Scientist: The target is a bacterial HPr domain-containing protein.

Target sequence: MRKVNIKFRDVEQVRQFVNTIDKFDASFDLGSGKKVVDAKSILGVMALDLSGPLCLRYHSDDKEIEEKIAPFVYMEA

Starting nanobody sequence: QLQLVESGGGLVQAGGSMRLSCAASRNIDYYVMGWHRQAPGKQRELVAKIFFSAPYYADSVKGRFTISRDNTKNTVYLQMNSLKVEDTAVYYCAAIPPDGYSDYWGQGTQVTVSS

Predicted structure:
């Protein structure tokens, strides 16, 4: 299982992220505080507090997933 | 406590190349690693980050800079090619743990590009 913090600038990034991960068979969970949702559910993701970093968890070592999610990976400016 | 130590900075002519290193005091395999820079009178900005083997670059350095990591040495590199005067800045190594909110920062290394 892999963990990484991600952050969205706007709603369009949320849509791009969900569309991106939907193509993979791995399970993805996205958490904010105590709330955890299926990251492939745009309605679920939109219910989280999107103002700060979110914890992404997924079960895969697939390098294509690494490449596709890298733009969303949080690093403080 | 993770400690980060940058090295490799100095003076270089425009058009030249330089490689920065960031040595970590412990295993960084699961950390998001990155380089930021701060020019005099400007805000600190992200230059590059790497998540496992997947790099991401600021538009201003894309095609000229390469971030890489050596897991056996707990070290991250920034290869800087085709350097410009506007690349002059203090460069900082940064690390974010996979389940933490706090960034770790090095002390910085000065890069000066002369025309």
């Amino acid at each position: 299982m892999r963990k990484v913090n991600i952050k969205f600038r706007d709603v369009e990034q949320v849509r791009q992220f969900v569309n991106t991960i939907d193509k993979f068979d791995a399970s993805f969970d996205l958490g904010s505080g105590k709330k955890v949702v299926d990251a492939k559910s745009i309605l679920g993701v939109m219910a989280l507090d999107l103002s700060g970093p979110l914890c992404l968890r997924y079960h895969s070592d697939d390098k294509e997933i690494e490449e596709k999610i890298a733009p969303f990976v949080y690093m403080e400016a | 406590q993770l400690q980060l130590v940058e090295s490799g900075g100095g003076l270089v002519q425009a058009g030249g190349s330089m490689r920065l290193s960031c040595a970590a005091s412990r295993n960084i395999d699961y950390y998001v690693m990155g380089w930021h820079r701060q020019a005099p009178g400007k805000q600190r900005e992200l230059v590059a980050k790497i998540f496992f083997s997947a790099p991401y670059y600021a538009d201003s350095v894309k095609g000229r800079f390469t971030i890489s990591r050596d897991n056996t040495k707990n070290t991250v590199y920034l290869q800087m090619n085709s350097l410009k005067v506007e690349d002059t800045a203090v460069y900082y190594c940064a690390a974010i743990p996979p389940d933490g909110y706090s960034d770790y920062w090095g002390q910085g290394t000065q890069v000066t590009v002369s025309s």

Colleague: Every structure and outcome here is a computed prediction, untested by experiment.

Scientist: Numbering each chain sequentially, what does D99Y in the binder's CDR3 do?

Colleague: It ranks lower than the starting design, which remains the incumbent. Binder D99 has no consistent contact with the target, and with tyrosine there the complex cannot be placed reliably, so the contacts don't explain the drop.

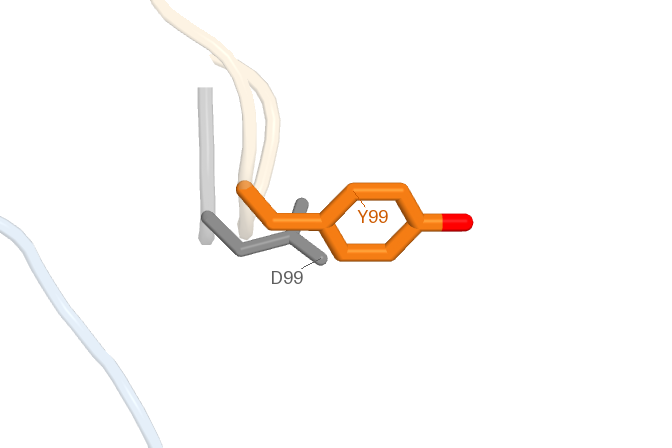
D99Y is overlaid on the earlier design's pose, with the old side chain gray and the new one orange; target residues, blue in close-ups, are too distant to appear. In every panel, a dashed line is a polar contact in that particular model; the text follows the consensus of the predictions, so the two can differ.

Scientist: What about D103Q, also in CDR3?

Colleague: It is predicted to strengthen binding greatly and becomes the incumbent. The aspartate only grazes target E76, whereas glutamine lies against target M75 and E76 and hydrogen-bonds to the E76 backbone. Binder K49 also gains a hydrogen bond to the backbone of target A70, while binder I96 loses touch with M75. The gain plausibly comes from removing a negative charge beside a glutamate and supplying a longer side chain that can donate a hydrogen bond.

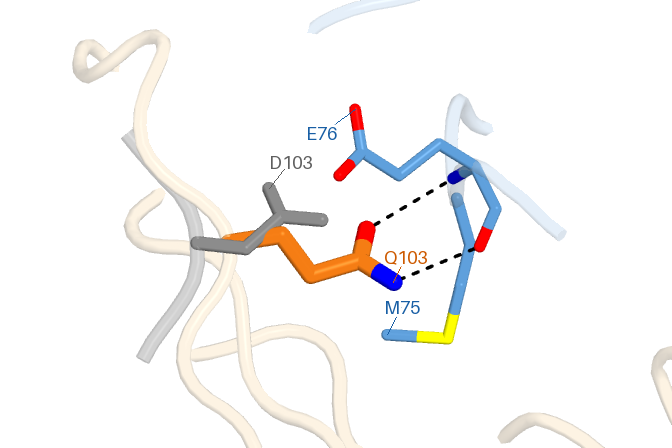
D103Q is shown with target M75 and E76.

Scientist: With Q103 carried forward, how does K49T in CDR2 fare?

Colleague: It ranks about the same, so the incumbent keeps its lysine. Threonine still touches target M75 but gives up the hydrogen bonds to the backbone of target A70 and V73. Elsewhere, binder Y56 meets A70, binder I96 moves from target Y74 to M75, and binder L46 leaves M75. The new contacts may offset the losses.

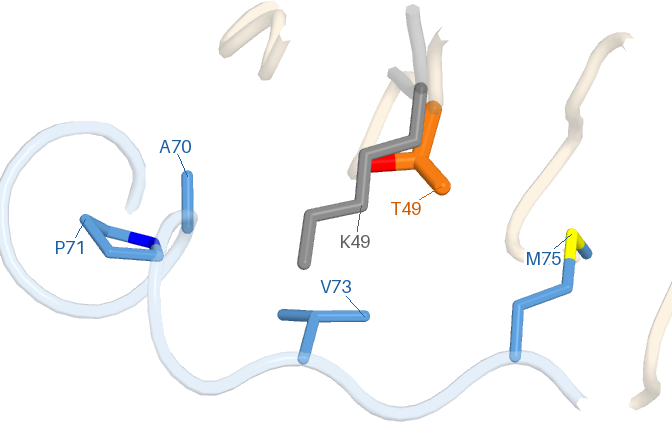
K49T is shown with target A70, P71, V73 and M75.

Scientist: And P55V, further along CDR2?

Colleague: That design is a far poorer predicted binder. Proline only brushes target A70, and valine makes no lasting contact. Binder Y56 loses target P71 and binder K49 loses its bond to A70, although binder I96 regains target M75. Proline restricts the backbone, so it may matter by holding its neighbors in position.

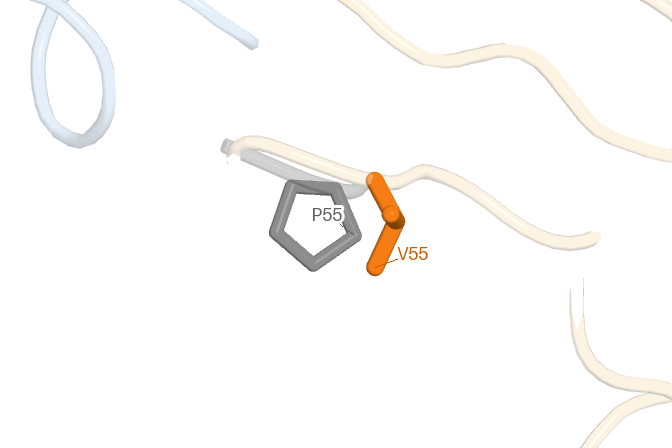
P55V is shown with no target residue near enough to draw.

Scientist: What happens with D99E in CDR3?

Colleague: Predicted binding is essentially unchanged, and D99 stays. In the incumbent, that aspartate now forms a salt bridge with target K3. The longer glutamate keeps the bridge, rests against K3 and forms another with target R57. Such charge pairs may return little more than they cost in lost water and side-chain freedom.

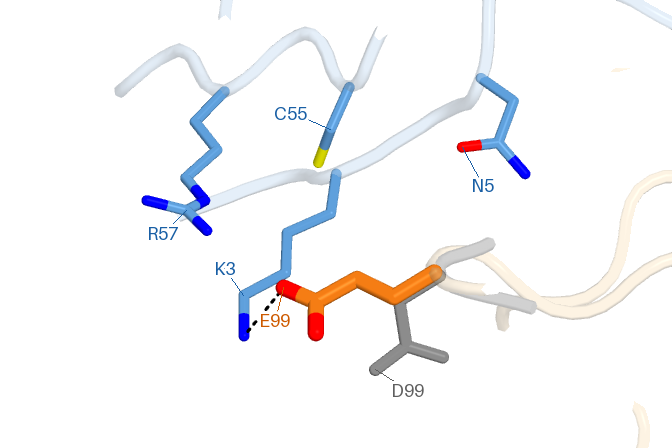
D99E is shown with target K3, N5, C55 and R57.

Scientist: How about F51E in CDR2?

Colleague: It underperforms badly in silico. The incumbent's phenylalanine nestles among target V4, Y58, E66, I69 and V73, a largely hydrophobic patch. The glutamate design has no dependable modelled arrangement, so its contacts are unknown. A likely problem is trading a large nonpolar ring for a negative charge in a greasy site beside E66.

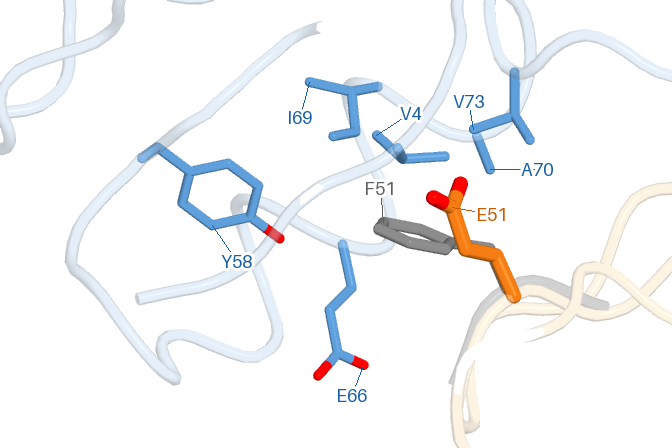
F51E is overlaid on the earlier design's pose, with target V4, Y58, E66, I69, A70 and V73.

Scientist: What does G34F in CDR1 do?

Colleague: It is predicted to weaken binding sharply. Binder G34 sits just within reach of target M75, and the phenylalanine design cannot be positioned with confidence. Glycine has no side chain, so it probably leaves room for the methionine that a ring would take away.

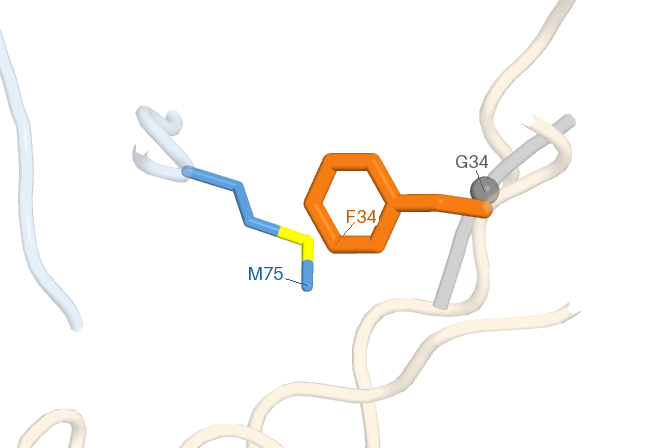
G34F is shown with target M75.

Scientist: And the substitution I96V in CDR3?

Colleague: This design ranks higher and becomes the incumbent. Isoleucine contacts target Y74, while valine contacts both Y74 and M75, and binder A94 now meets M75 too. Valine keeps the branched, nonpolar character with one less carbon, which may let the methionine settle more snugly against the binder.

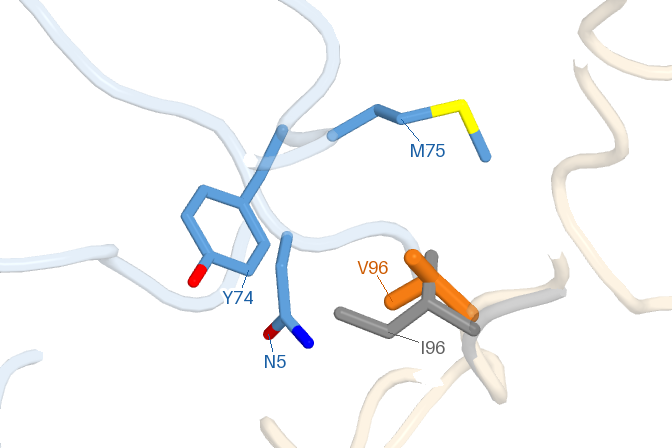
I96V is shown with target N5, Y74 and M75.

Scientist: With V96 and Q103 in place, what comes of K49S in CDR2?

Colleague: It is predicted to bind more weakly. Here the lysine hydrogen-bonds to the backbone of target A70, P71 and V73, and serine retains only the contact with target M75. That methionine also gains binder V32 but loses binder A94. Lost hydrogen bonds are unlikely to be the whole explanation, since threonine loses them at no clear cost. Threonine's extra methyl group may compensate, or lysine may matter more in this incumbent.

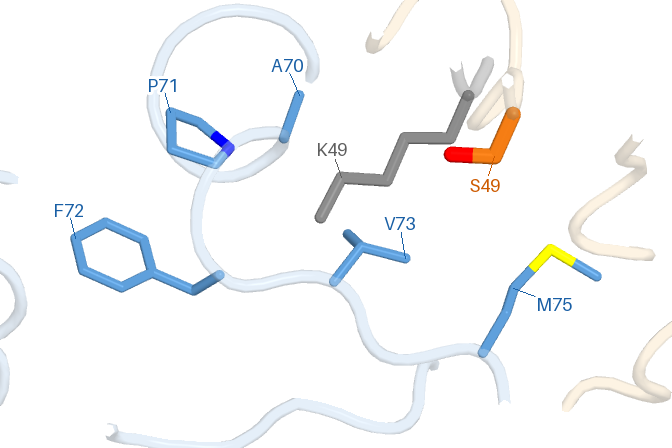
K49S is shown with target A70, P71, F72, V73 and M75.

Scientist: How does P98F in CDR3 compare?

Colleague: It outperforms the incumbent by a wide margin in silico and replaces it. Proline only skims target K3, V4 and N5. Phenylalanine leans on V4, and its backbone hydrogen-bonds to the backbone of N5. Proline lacks a backbone amide hydrogen, so replacing it plausibly lets the loop pair with this target strand. The gain comes despite binder L46 leaving target M75, and binder K49 and S53 losing hydrogen bonds to target A70 and E66, respectively.

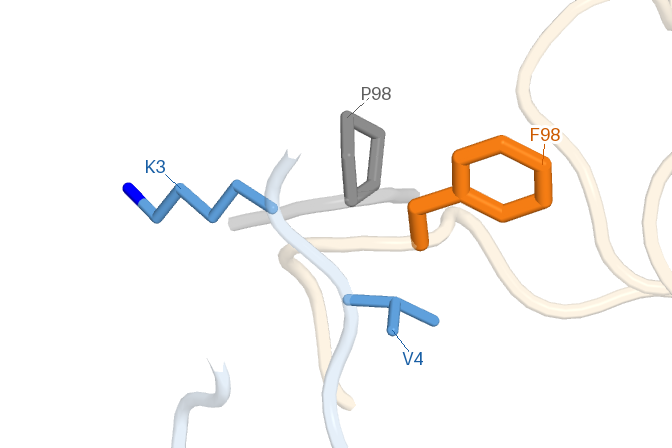
P98F is shown with target K3 and V4.

Scientist: Carrying F98 forward too, what about F52N in CDR2?

Colleague: The ranking hardly moves, and F52 stays. Its ring lies against target R2 and E66, while asparagine drops R2, keeps E66 and adds a hydrogen bond to it. That looks like an even trade, suggesting this position doesn't need an aromatic ring.

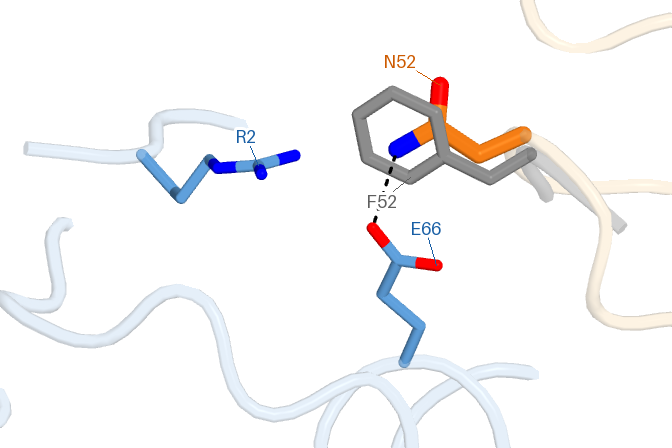
F52N is shown with target R2 and E66.

Scientist: And A54Y in the same loop?

Colleague: It is a poorer predicted binder. Both alanine and tyrosine contact target E66 and E67, so the added bulk finds no new partner. Binder F52 loses target R2, while binder L46 gains target M75 and binder F51 gains target A70. The ring may nudge the loop, but these mixed changes give no clear cause.

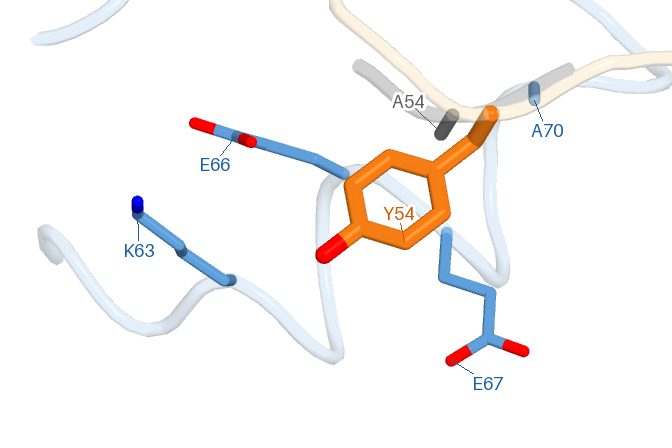
A54Y is shown with target K63, E66, E67 and A70.

Scientist: What does Q103Y in CDR3 give?

Colleague: A design that ranks lower, so Q103 remains. Tyrosine keeps the contact with target M75 and the hydrogen bond to the target E76 backbone, but rests against target Y74 instead of E76. Binder W105 loses target A77. Binder V32 and L46 gain M75, and binder Y101 gains Y74, without making up the difference. The slimmer glutamine may fit the target's tail better.

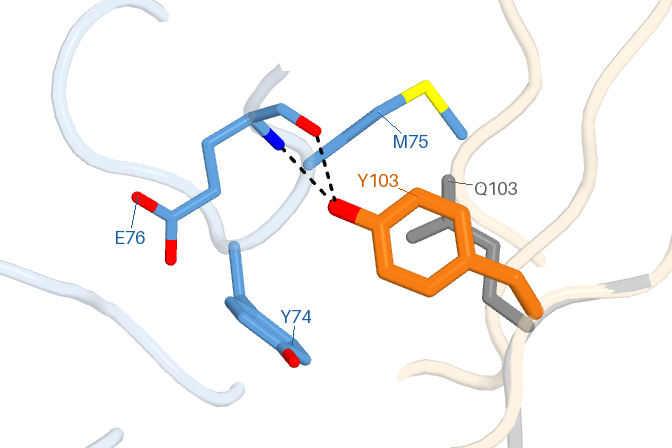
Q103Y is shown with target Y74, M75 and E76.

Scientist: How about A94Y, at the base of CDR3?

Colleague: It is predicted to bind far more weakly. Tyrosine touches target M75 as alanine does, but binder Q103 and framework residue H36 both lose that methionine. H36 also loses its hydrogen bond to the target E76 backbone, though Q103 gains one to target Y74. As at binder position 34, a large ring probably crowds the space M75 occupies.

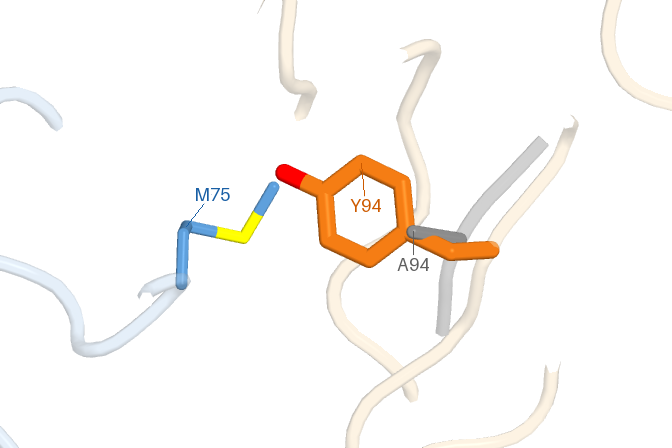
A94Y is shown with target M75.

Scientist: What happens with F98E in CDR3?

Colleague: It underperforms the incumbent in silico. Glutamate lies against target K3, giving up both the contact with target V4 and the backbone pairing with target N5, while binder L46 regains target M75. Glutamate has an amide hydrogen, so simply not being proline seems insufficient. Its charged side chain may draw the loop out of alignment with the strand.

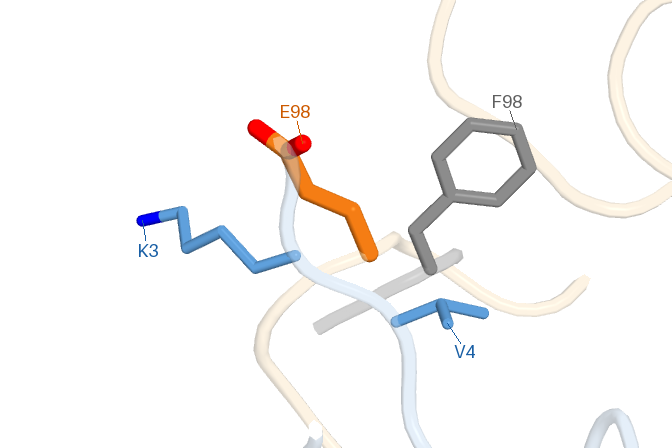
F98E is shown with target K3 and V4.

Scientist: And F98I at the same position?

Colleague: It ranks about level with the incumbent, which keeps F98. Isoleucine loses the contact with target V4 but preserves the backbone hydrogen bond with target N5, and binder F51 gains target A70. Across proline, glutamate, isoleucine and phenylalanine, the ranking follows that backbone bond, suggesting it matters more than the ring itself.

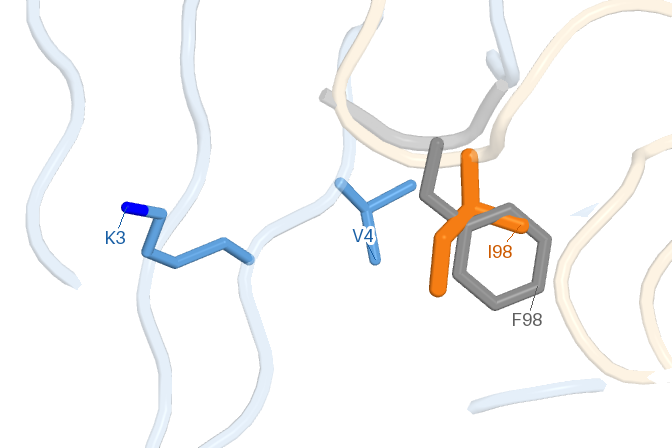
F98I is shown with target K3 and V4.

Scientist: Which design is best overall?

Colleague: The one carrying I96V, P98F and D103Q. It is a far better predicted binder than the starting design, and its interface is modelled with confidence.

Final sequence: QLQLVESGGGLVQAGGSMRLSCAASRNIDYYVMGWHRQAPGKQRELVAKIFFSAPYYADSVKGRFTISRDNTKNTVYLQMNSLKVEDTAVYYCAAVPFDGYSQYWGQGTQVTVSS

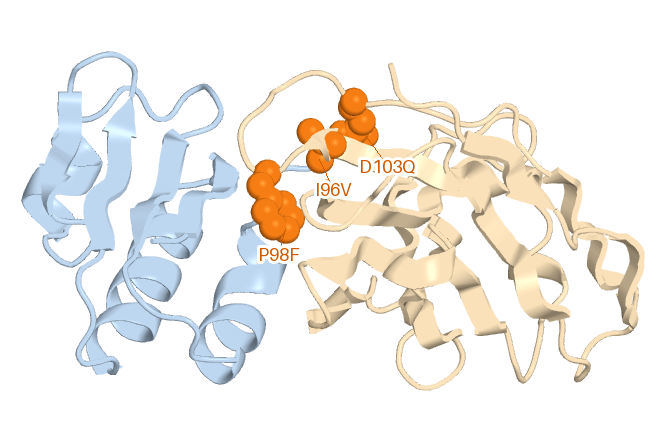
The final complex is shown with the target pale blue, the binder pale orange and the side chains that differ from the start as orange spheres.

Scientist: So what does this target want from a binder?

Colleague: The predictions favor a close fit around the target's tail, especially M75, which meets binder H36, K49, A94, V96 and Q103. That means small residues at binder positions 34 and 94, valine over isoleucine at 96, and glutamine at 103 to reach the target E76 backbone. At binder position 49, lysine bonds to the backbone just before the tail; threonine appears tolerated, while serine ranks lower.

They also favor binder F51 on the hydrophobic patch around target V4, I69 and V73, and a nonpolar residue at binder position 98, phenylalanine or isoleucine, whose backbone pairs with target N5. In CDR2, P55 and a small residue at 54 are worth keeping. There is more freedom at binder position 52, which accepts asparagine, and at 99, which accepts either acidic residue.

The choices to avoid in the binder, by these predictions, are bulky rings at 34, 54 and 94, tyrosine at 99 or 103, valine at 55, proline at 98, and negative charge at 51, 98 or 103.